Designing a minibinder against a cardiolipin synthase N-terminal domain-containing protein

The target is a cardiolipin synthase N-terminal domain-containing protein from Cytophagales.

Target sequence: MNLVMPPWAWLALLGLLPWLFTVWHIRSGEFPGRWERRRWFNTVTYLPIIGMWQYWTSGVHRRNLSH

Starting binder: NEKERERLGKRIQIIFLKIYRELLKKIAEKILKIIEKIYYIAKERGGPPGVIKAIEMLESLVMALIFWTDIQLEIAIYILEND

In silico complex, binder last:
């Protein structure tokens, strides 16, 4: 029973799915730098739109290189 | 040792995220109050219906962004606290 929520709240909740996937992807992988995973997590958290775009264009290629 | 430095860095990270979240809430309140003032001025002055509708859409978008950002920060803080 979520009919009391404003329509904009539903759009915001739907937009959380890409962010949650990005965060999971960052945390589930390994990165070559000691602080690189933490840096990407901060970037995506403080600036979600810009951070997710930057992660999926550049940062994702660095995932799992620490092996 | 490296474990102590990692825990300190994480704790500092949590503190900054909490401060950032509270700062955003305060900024959001001010932005919404300004939009509300503009909305009622436009309605009182008998502004064009298209302008009034645009202000309503702006307020809705701002509310969605505030809500979206706050939930993301809450989840991020939770993850770090339980990591």
């Amino acid at each position: 029973m979520n009919l009391v929520m404003p329509p904009w709240a539903w759009l915001a909740l739907l937009g959380l799915l890409p962010w949650l996937f990005t965060v999971w992807h960052i945390r589930s992988g390994e990165f070559p730098g000691r602080w690189e995973r933490r840096r990407w997590f901060n970037t995506v958290t403080y600036l979600p739109i810009i951070g997710m775009w930057q992660y999926w264009t550049s940062g994702v290629h660095r995932r799992n290189l620490s092996h | 040792n490296e474990k102590e430095r990692e825990r300190l860095g994480k704790r500092i990270q949590i503190i900054f995220l909490k401060i950032y979240r509270e700062l955003l809430k305060k900024i959001a309140e001010k932005i919404l109050k300004i939009i509300e003032k503009i909305y009622y001025i436009a309605k009182e002055r008998g502004g064009p219906p298209g302008v009034i509708k645009a202000i309503e859409m702006l307020e809705s978008l701002v509310m969605a962004l505030i809500f979206w950002t706050d939930i993301q920060l809450e989840i991020a803080i939770y993850i770090l606290e339980n990591d």

Every structure and outcome here is a computed prediction, and none rests on a binding measurement.

Q: How does the starting binder respond to G9K and Q72D?

A: Predicted affinity falls sharply. Q72, on the binder's second helix, lies against target L16, W19 and P48, while G9, on the first, grazes target R38. The variant has no reliable pose, but a carboxylate in a nonpolar patch and a lysine beside an arginine are both plausible liabilities.

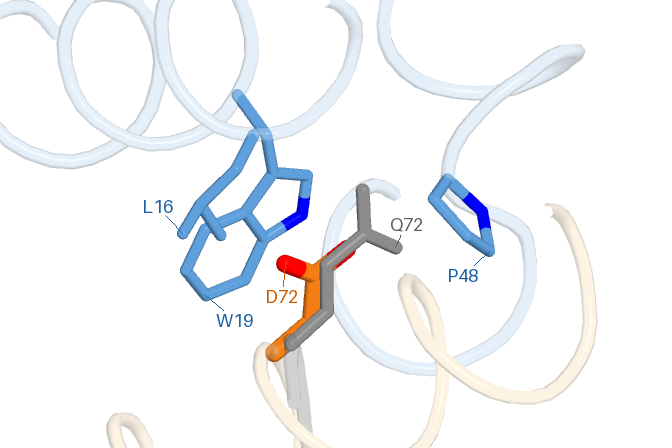
Q72D near target L16, W19 and P48, with the old side chain gray, the new one orange and target residues blue. These views use one predicted model apiece and draw its polar contacts as dashes; the text follows the consensus of the predictions, so the two can differ.

Q: What about F16K with Q72W?

A: This is a large predicted loss, with no dependable pose. Binder F16 only brushes target Y46. Tryptophan may crowd the site Q72 fills, though the new lysine could also be responsible.

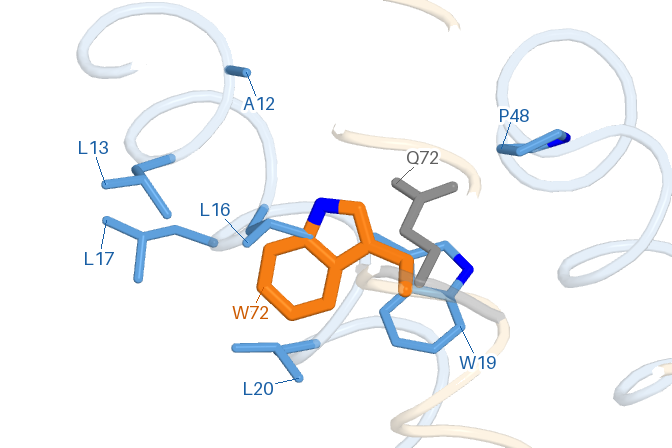
Q72W laid onto the earlier pose, near target L16, W19 and P48.

Q: Suppose the binder takes Q72K and A76V?

A: The pair is predicted to be very harmful. Binder A76 sits against target W19, F41 and T45, where a branched side chain may fit poorly. Without a trustworthy pose, neither substitution can be singled out.

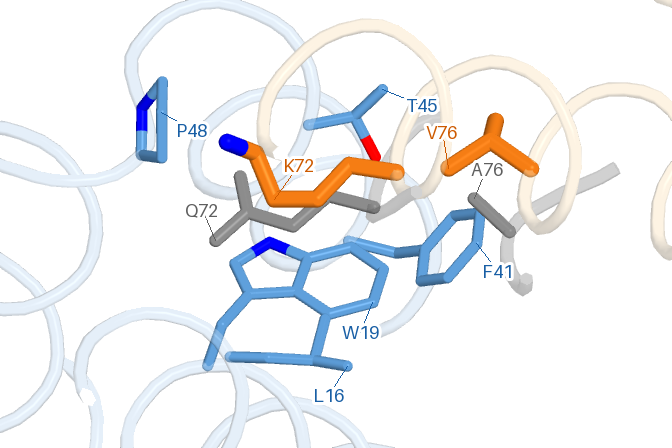
A76V and Q72K with target L16, W19, F41, T45 and P48.

Q: How do Y20R and L73M fare?

A: The design is inferior by the score, and its pose is uncertain. On the first helix, Y20 rests on target Y46 and hydrogen-bonds to its backbone, whereas L73 scarcely reaches target T45. Losing the tyrosine seems the likelier cost.

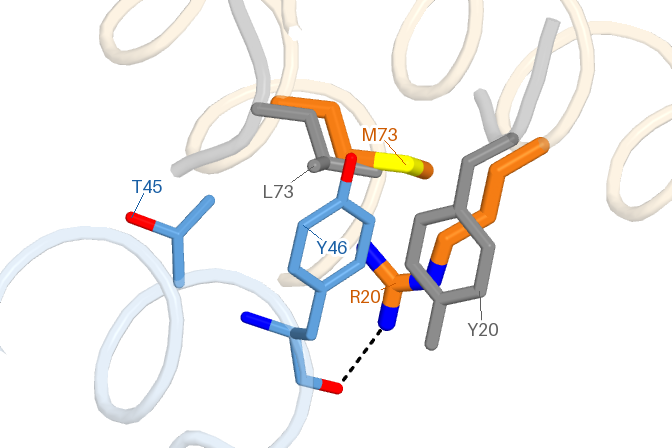
Y20R and L73M beside target T45 and Y46.

Q: What do G9V and Q13E do?

A: Predicted affinity rises. Valine reaches target W35 and R38, giving a nonpolar contact where glycine offered almost nothing. E13 retains the glutamine's hydrogen bond to target N42 and forms a salt bridge with R38. Either could explain the gain, and both carry forward in the best design so far.

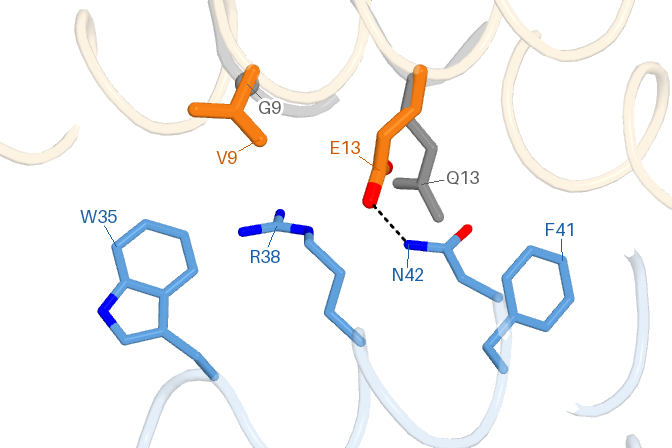
Q13E and G9V with target W35, R38 and N42.

Q: From there, what follows from V9E and Q72Y?

A: A steep predicted loss follows. E9 still meets target W35 but leaves R38, and binder E2 loses its salt bridge to target R34. Y72 lies against target W19, T45 and P48 and hydrogen-bonds to the T45 backbone, giving up L16. These contacts do not readily explain so large a drop.

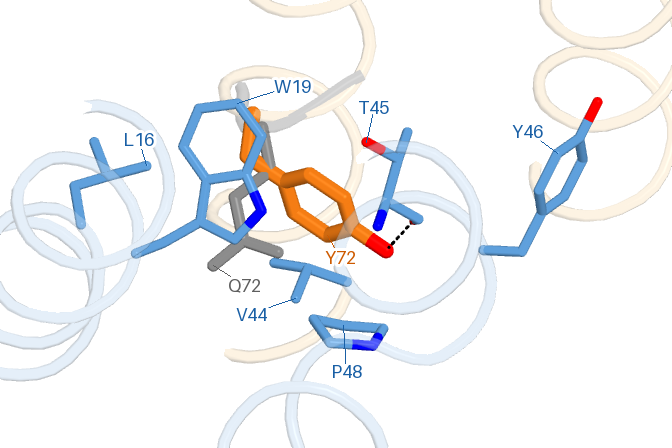
Q72Y near target L16, W19, T45 and P48.

Q: What is the effect of E2L with M63F?

A: Predicted affinity falls. Near the binder's N-terminus, leucine still touches target R34 but cannot make the glutamate's salt bridge. On the second helix, F63 meets target W8 just as methionine does, so the lost charge pairing is a plausible cause.

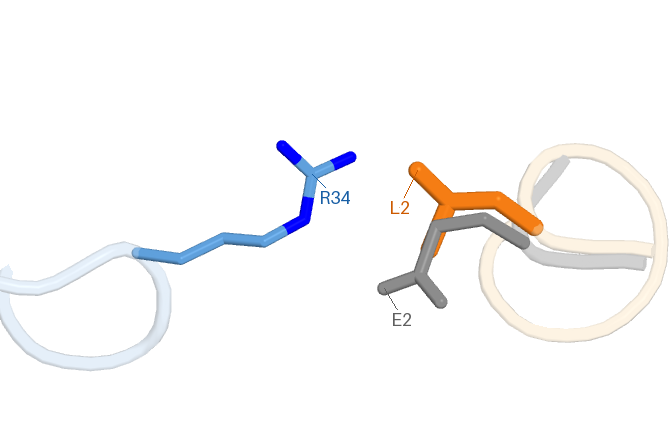
E2L beside target R34.

Q: And Y20I with I79V?

A: This design is far inferior by the score and cannot be placed reliably. Isoleucine cannot supply Y20's hydrogen bond to target Y46, and valine shortens a side chain that leans on target R27. Both changes may weaken the fit.

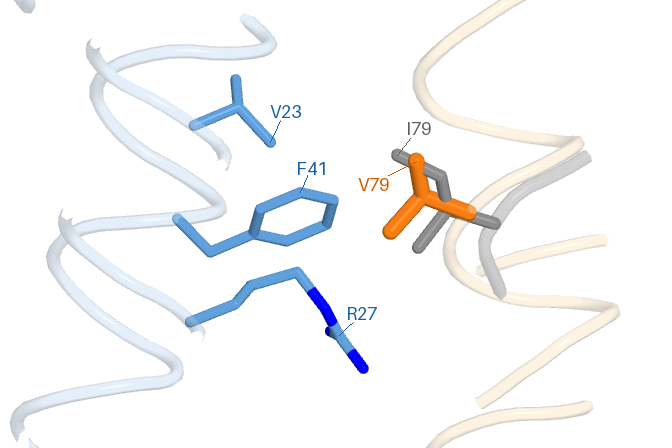
I79V near target V23, R27 and F41.

Q: What happens with R5E and Q72R?

A: Together they are predicted to be helpful. Binder R5 has no stable contact, but E5 forms a salt bridge with target R34, taking over from binder E6, and touches target W35. R72 leaves target L16, stays against W19 and P48, and hydrogen-bonds to the T45 backbone. Y72 makes that bond too, so it does not guarantee a gain. Both substitutions join the best design so far.

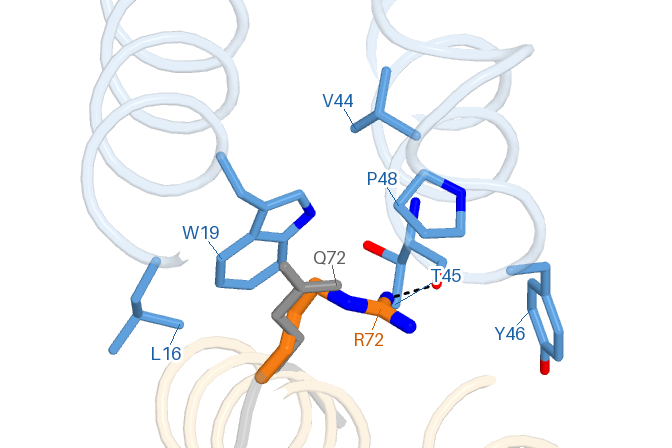
Q72R with target L16, W19, T45 and P48.

Q: Do S60G and R72I change the picture?

A: Predicted affinity holds about level, and neither is kept. Glycine nearly loses the serine's contact with target W8. I72 lacks the backbone hydrogen bond but nestles against target W19, T45 and P48, suggesting that nonpolar contact can stand in for it.

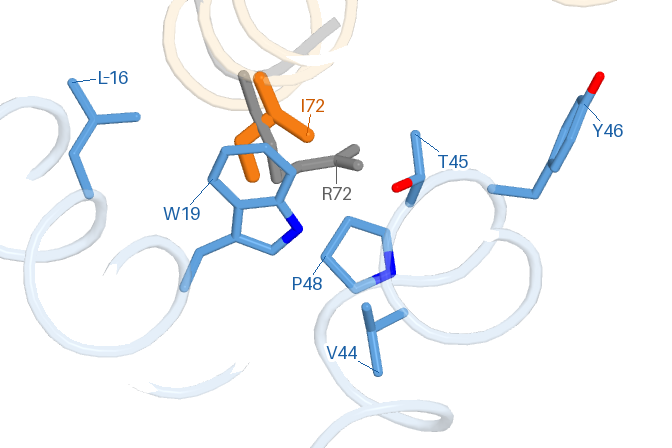
R72I near target W19, T45 and P48.

Q: How does the binder take E13K and A64R?

A: Predicted affinity drops steeply, and no credible pose emerges. Lysine puts a positive charge where E13 pairs with target R38, while arginine replaces a small side chain against target W8. Repulsion and crowding are both possible.

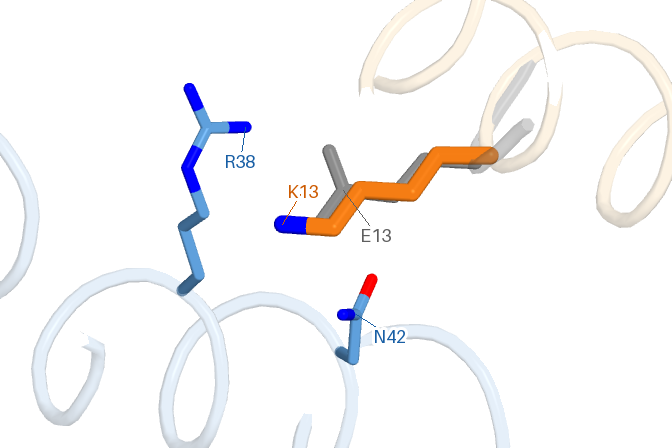
E13K laid onto the earlier pose, beside target R38 and N42.

Q: What comes of A64V and A76I?

A: The result is a predicted loss. I76 extends from target W19 to V23, F41 and T45. However, V64 trades target W8 for A9, and binder M63 and F67 also leave W8. The added bulk may shift the helix off that tryptophan.

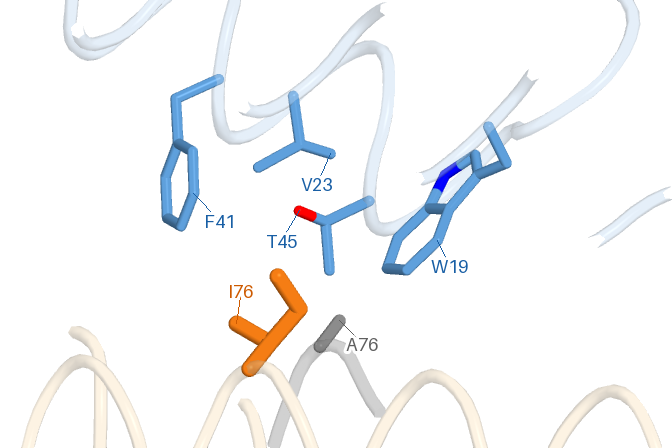
A76I among target W19, V23, F41 and T45.

Q: What about E13Q together with W68F?

A: They are predicted to be harmless, though neither is adopted. Q13 replaces the salt bridge to target R38 with a hydrogen bond and still bonds to N42. Binder W68 covers target A12, G15, L16 and P48, while F68 retains only A12. The broad tryptophan contact thus appears dispensable.

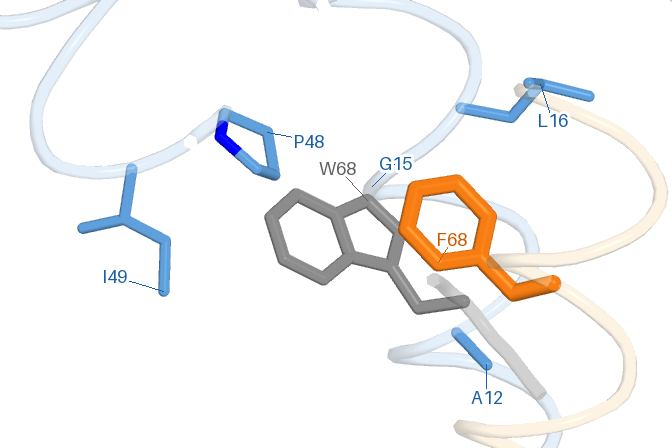
W68F near target A12, G15, L16 and P48.

Q: How do W68N and L80E compare with the best design so far?

A: The design is superior by the score, and both carry forward. N68 touches target A12 and L16 and hydrogen-bonds to the A12 backbone, where tryptophan bonds to that of G15. Near the end of the second helix, E80 stays against target F41 and adds a salt bridge to R38, as does binder D83. Acids gathering around that arginine may drive the gain, but N68 could contribute.

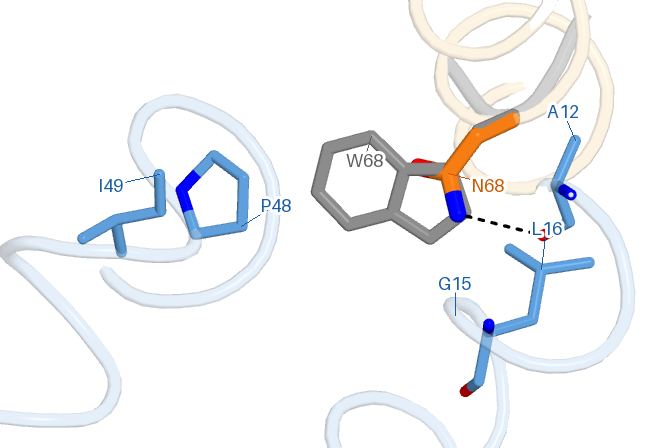
W68N with target A12, G15, L16 and P48.

Q: What do Y20L and S60V bring?

A: They are predicted to be harmful. V60 adds target P7 to its W8 contact. L20 still touches target Y46, but the hydrogen bonds to Y46 from binder positions 20 and 17 vanish, along with the bridge from binder D83 to target R38. These polar losses probably outweigh the added contact.

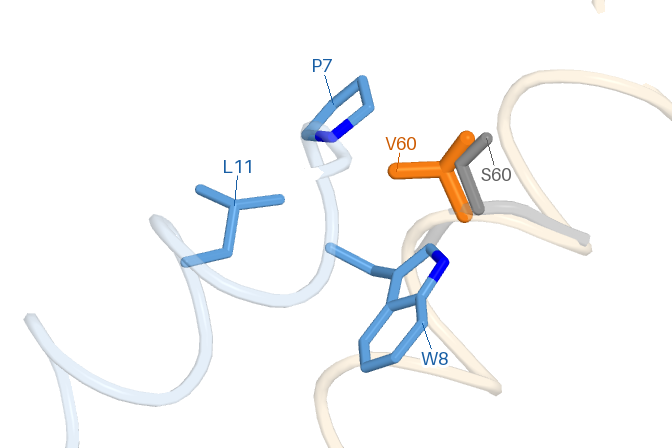
S60V near target P7, W8 and L11.

Q: What if the binder carries I71V and I79L?

A: Predicted affinity is essentially unchanged, and neither is retained. V71 still reaches target L16, while L79 only skims target R27 and F41, which isoleucine contacts more fully. These positions seem to allow some variation in nonpolar shape.

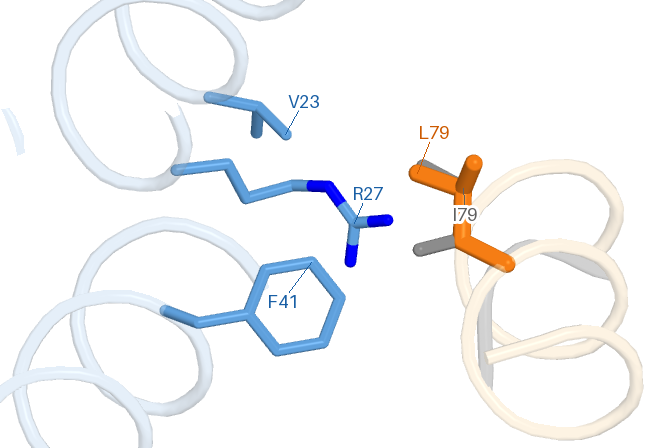
I79L near target V23, R27 and F41.

Q: Where do E2Y and E5K lead?

A: They bring a large predicted loss. E2 by now hardly meets target R34, but E5 forms a salt bridge with it, and neither replacement holds a stable contact. Binder E6 picks up R34, while D83 loses target R38. The charge reversal beside R34 is the likelier cause.

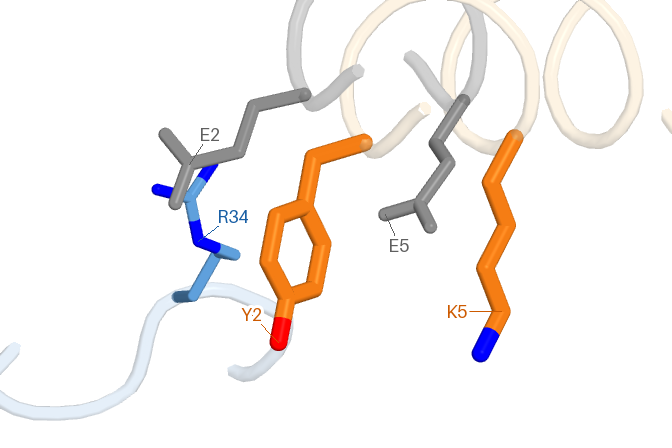
E5K and E2Y near target R34.

Q: How much do I75L and D83S matter?

A: The design is about equal by the score and is set aside. L75 holds target W19 but loses L20. At the binder's C-terminus, serine gives up salt bridges to target R27 and R38, which may count for little at a flexible chain end.

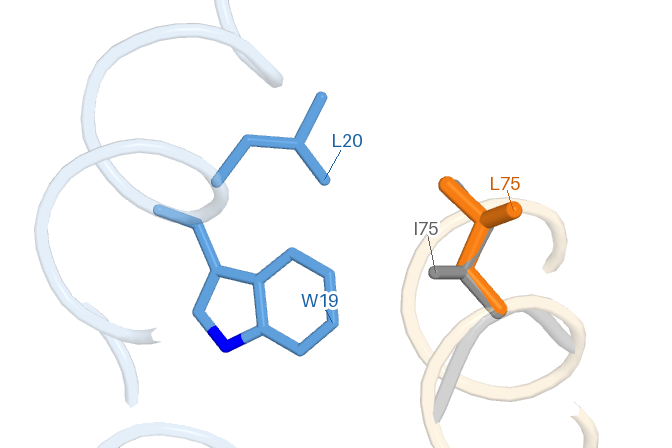
I75L beside target W19 and L20.

Q: What is the outcome of K30E with F67L?

A: The pair is predicted to be neutral and is not kept. Binder position 30 has no lasting target contact with either charge. L67 preserves contacts with target W8, A9 and A12, losing only L13, so an aromatic ring seems unnecessary.

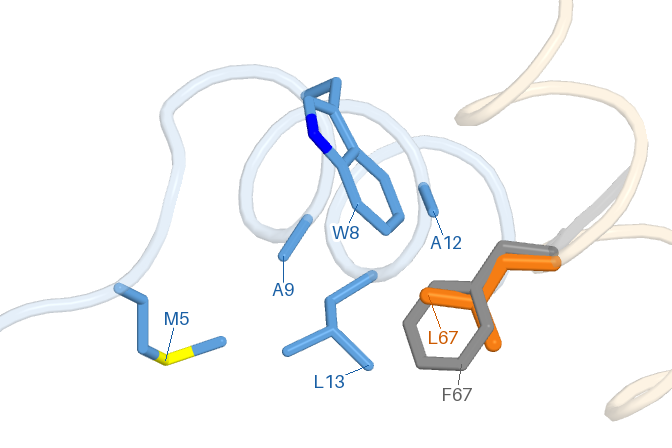
F67L near target W8, A9, A12 and L13.

The best design overall carries R5E, G9V, Q13E, W68N, Q72R and L80E. It is far superior to the start by the score, and its interface is predicted with confidence.

Final binder: NEKEEERLVKRIEIIFLKIYRELLKKIAEKILKIIEKIYYIAKERGGPPGVIKAIEMLESLVMALIFNTDIRLEIAIYIEEND

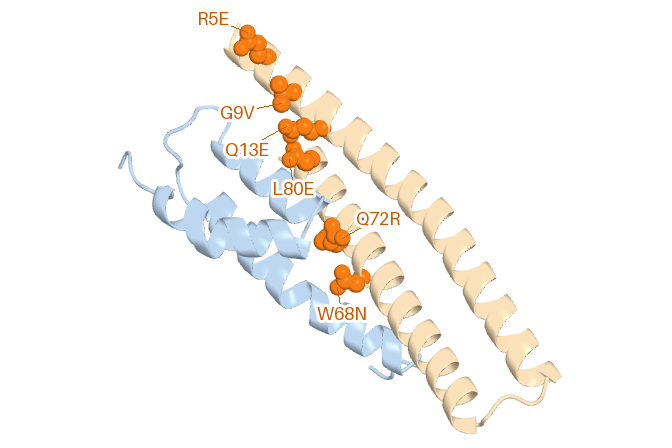
The final complex, with the target pale blue, the binder pale orange and the substituted side chains as orange spheres.

Because the substitutions come in pairs, what this target wants is inferred. The predictions favor acids facing its arginines: binder E5 at R34, and E13 and E80 at R38, although glutamine also serves at 13. They favor valine at 9 against target W35, and tyrosine at 20 to cover target Y46 and hydrogen-bond to its backbone.

Along the second helix, they favor alanines at 64 and 76 against target W8 and W19, and nonpolar side chains at 67, 71, 75 and 79. Asparagine is enough at 68, and arginine or isoleucine suits 72 beside target W19 and P48. Designs fare worse in prediction when they carry lysine at 5, 9 or 13, replace Y20, enlarge 64 or 76, or put aspartate, lysine or a large aromatic at 72.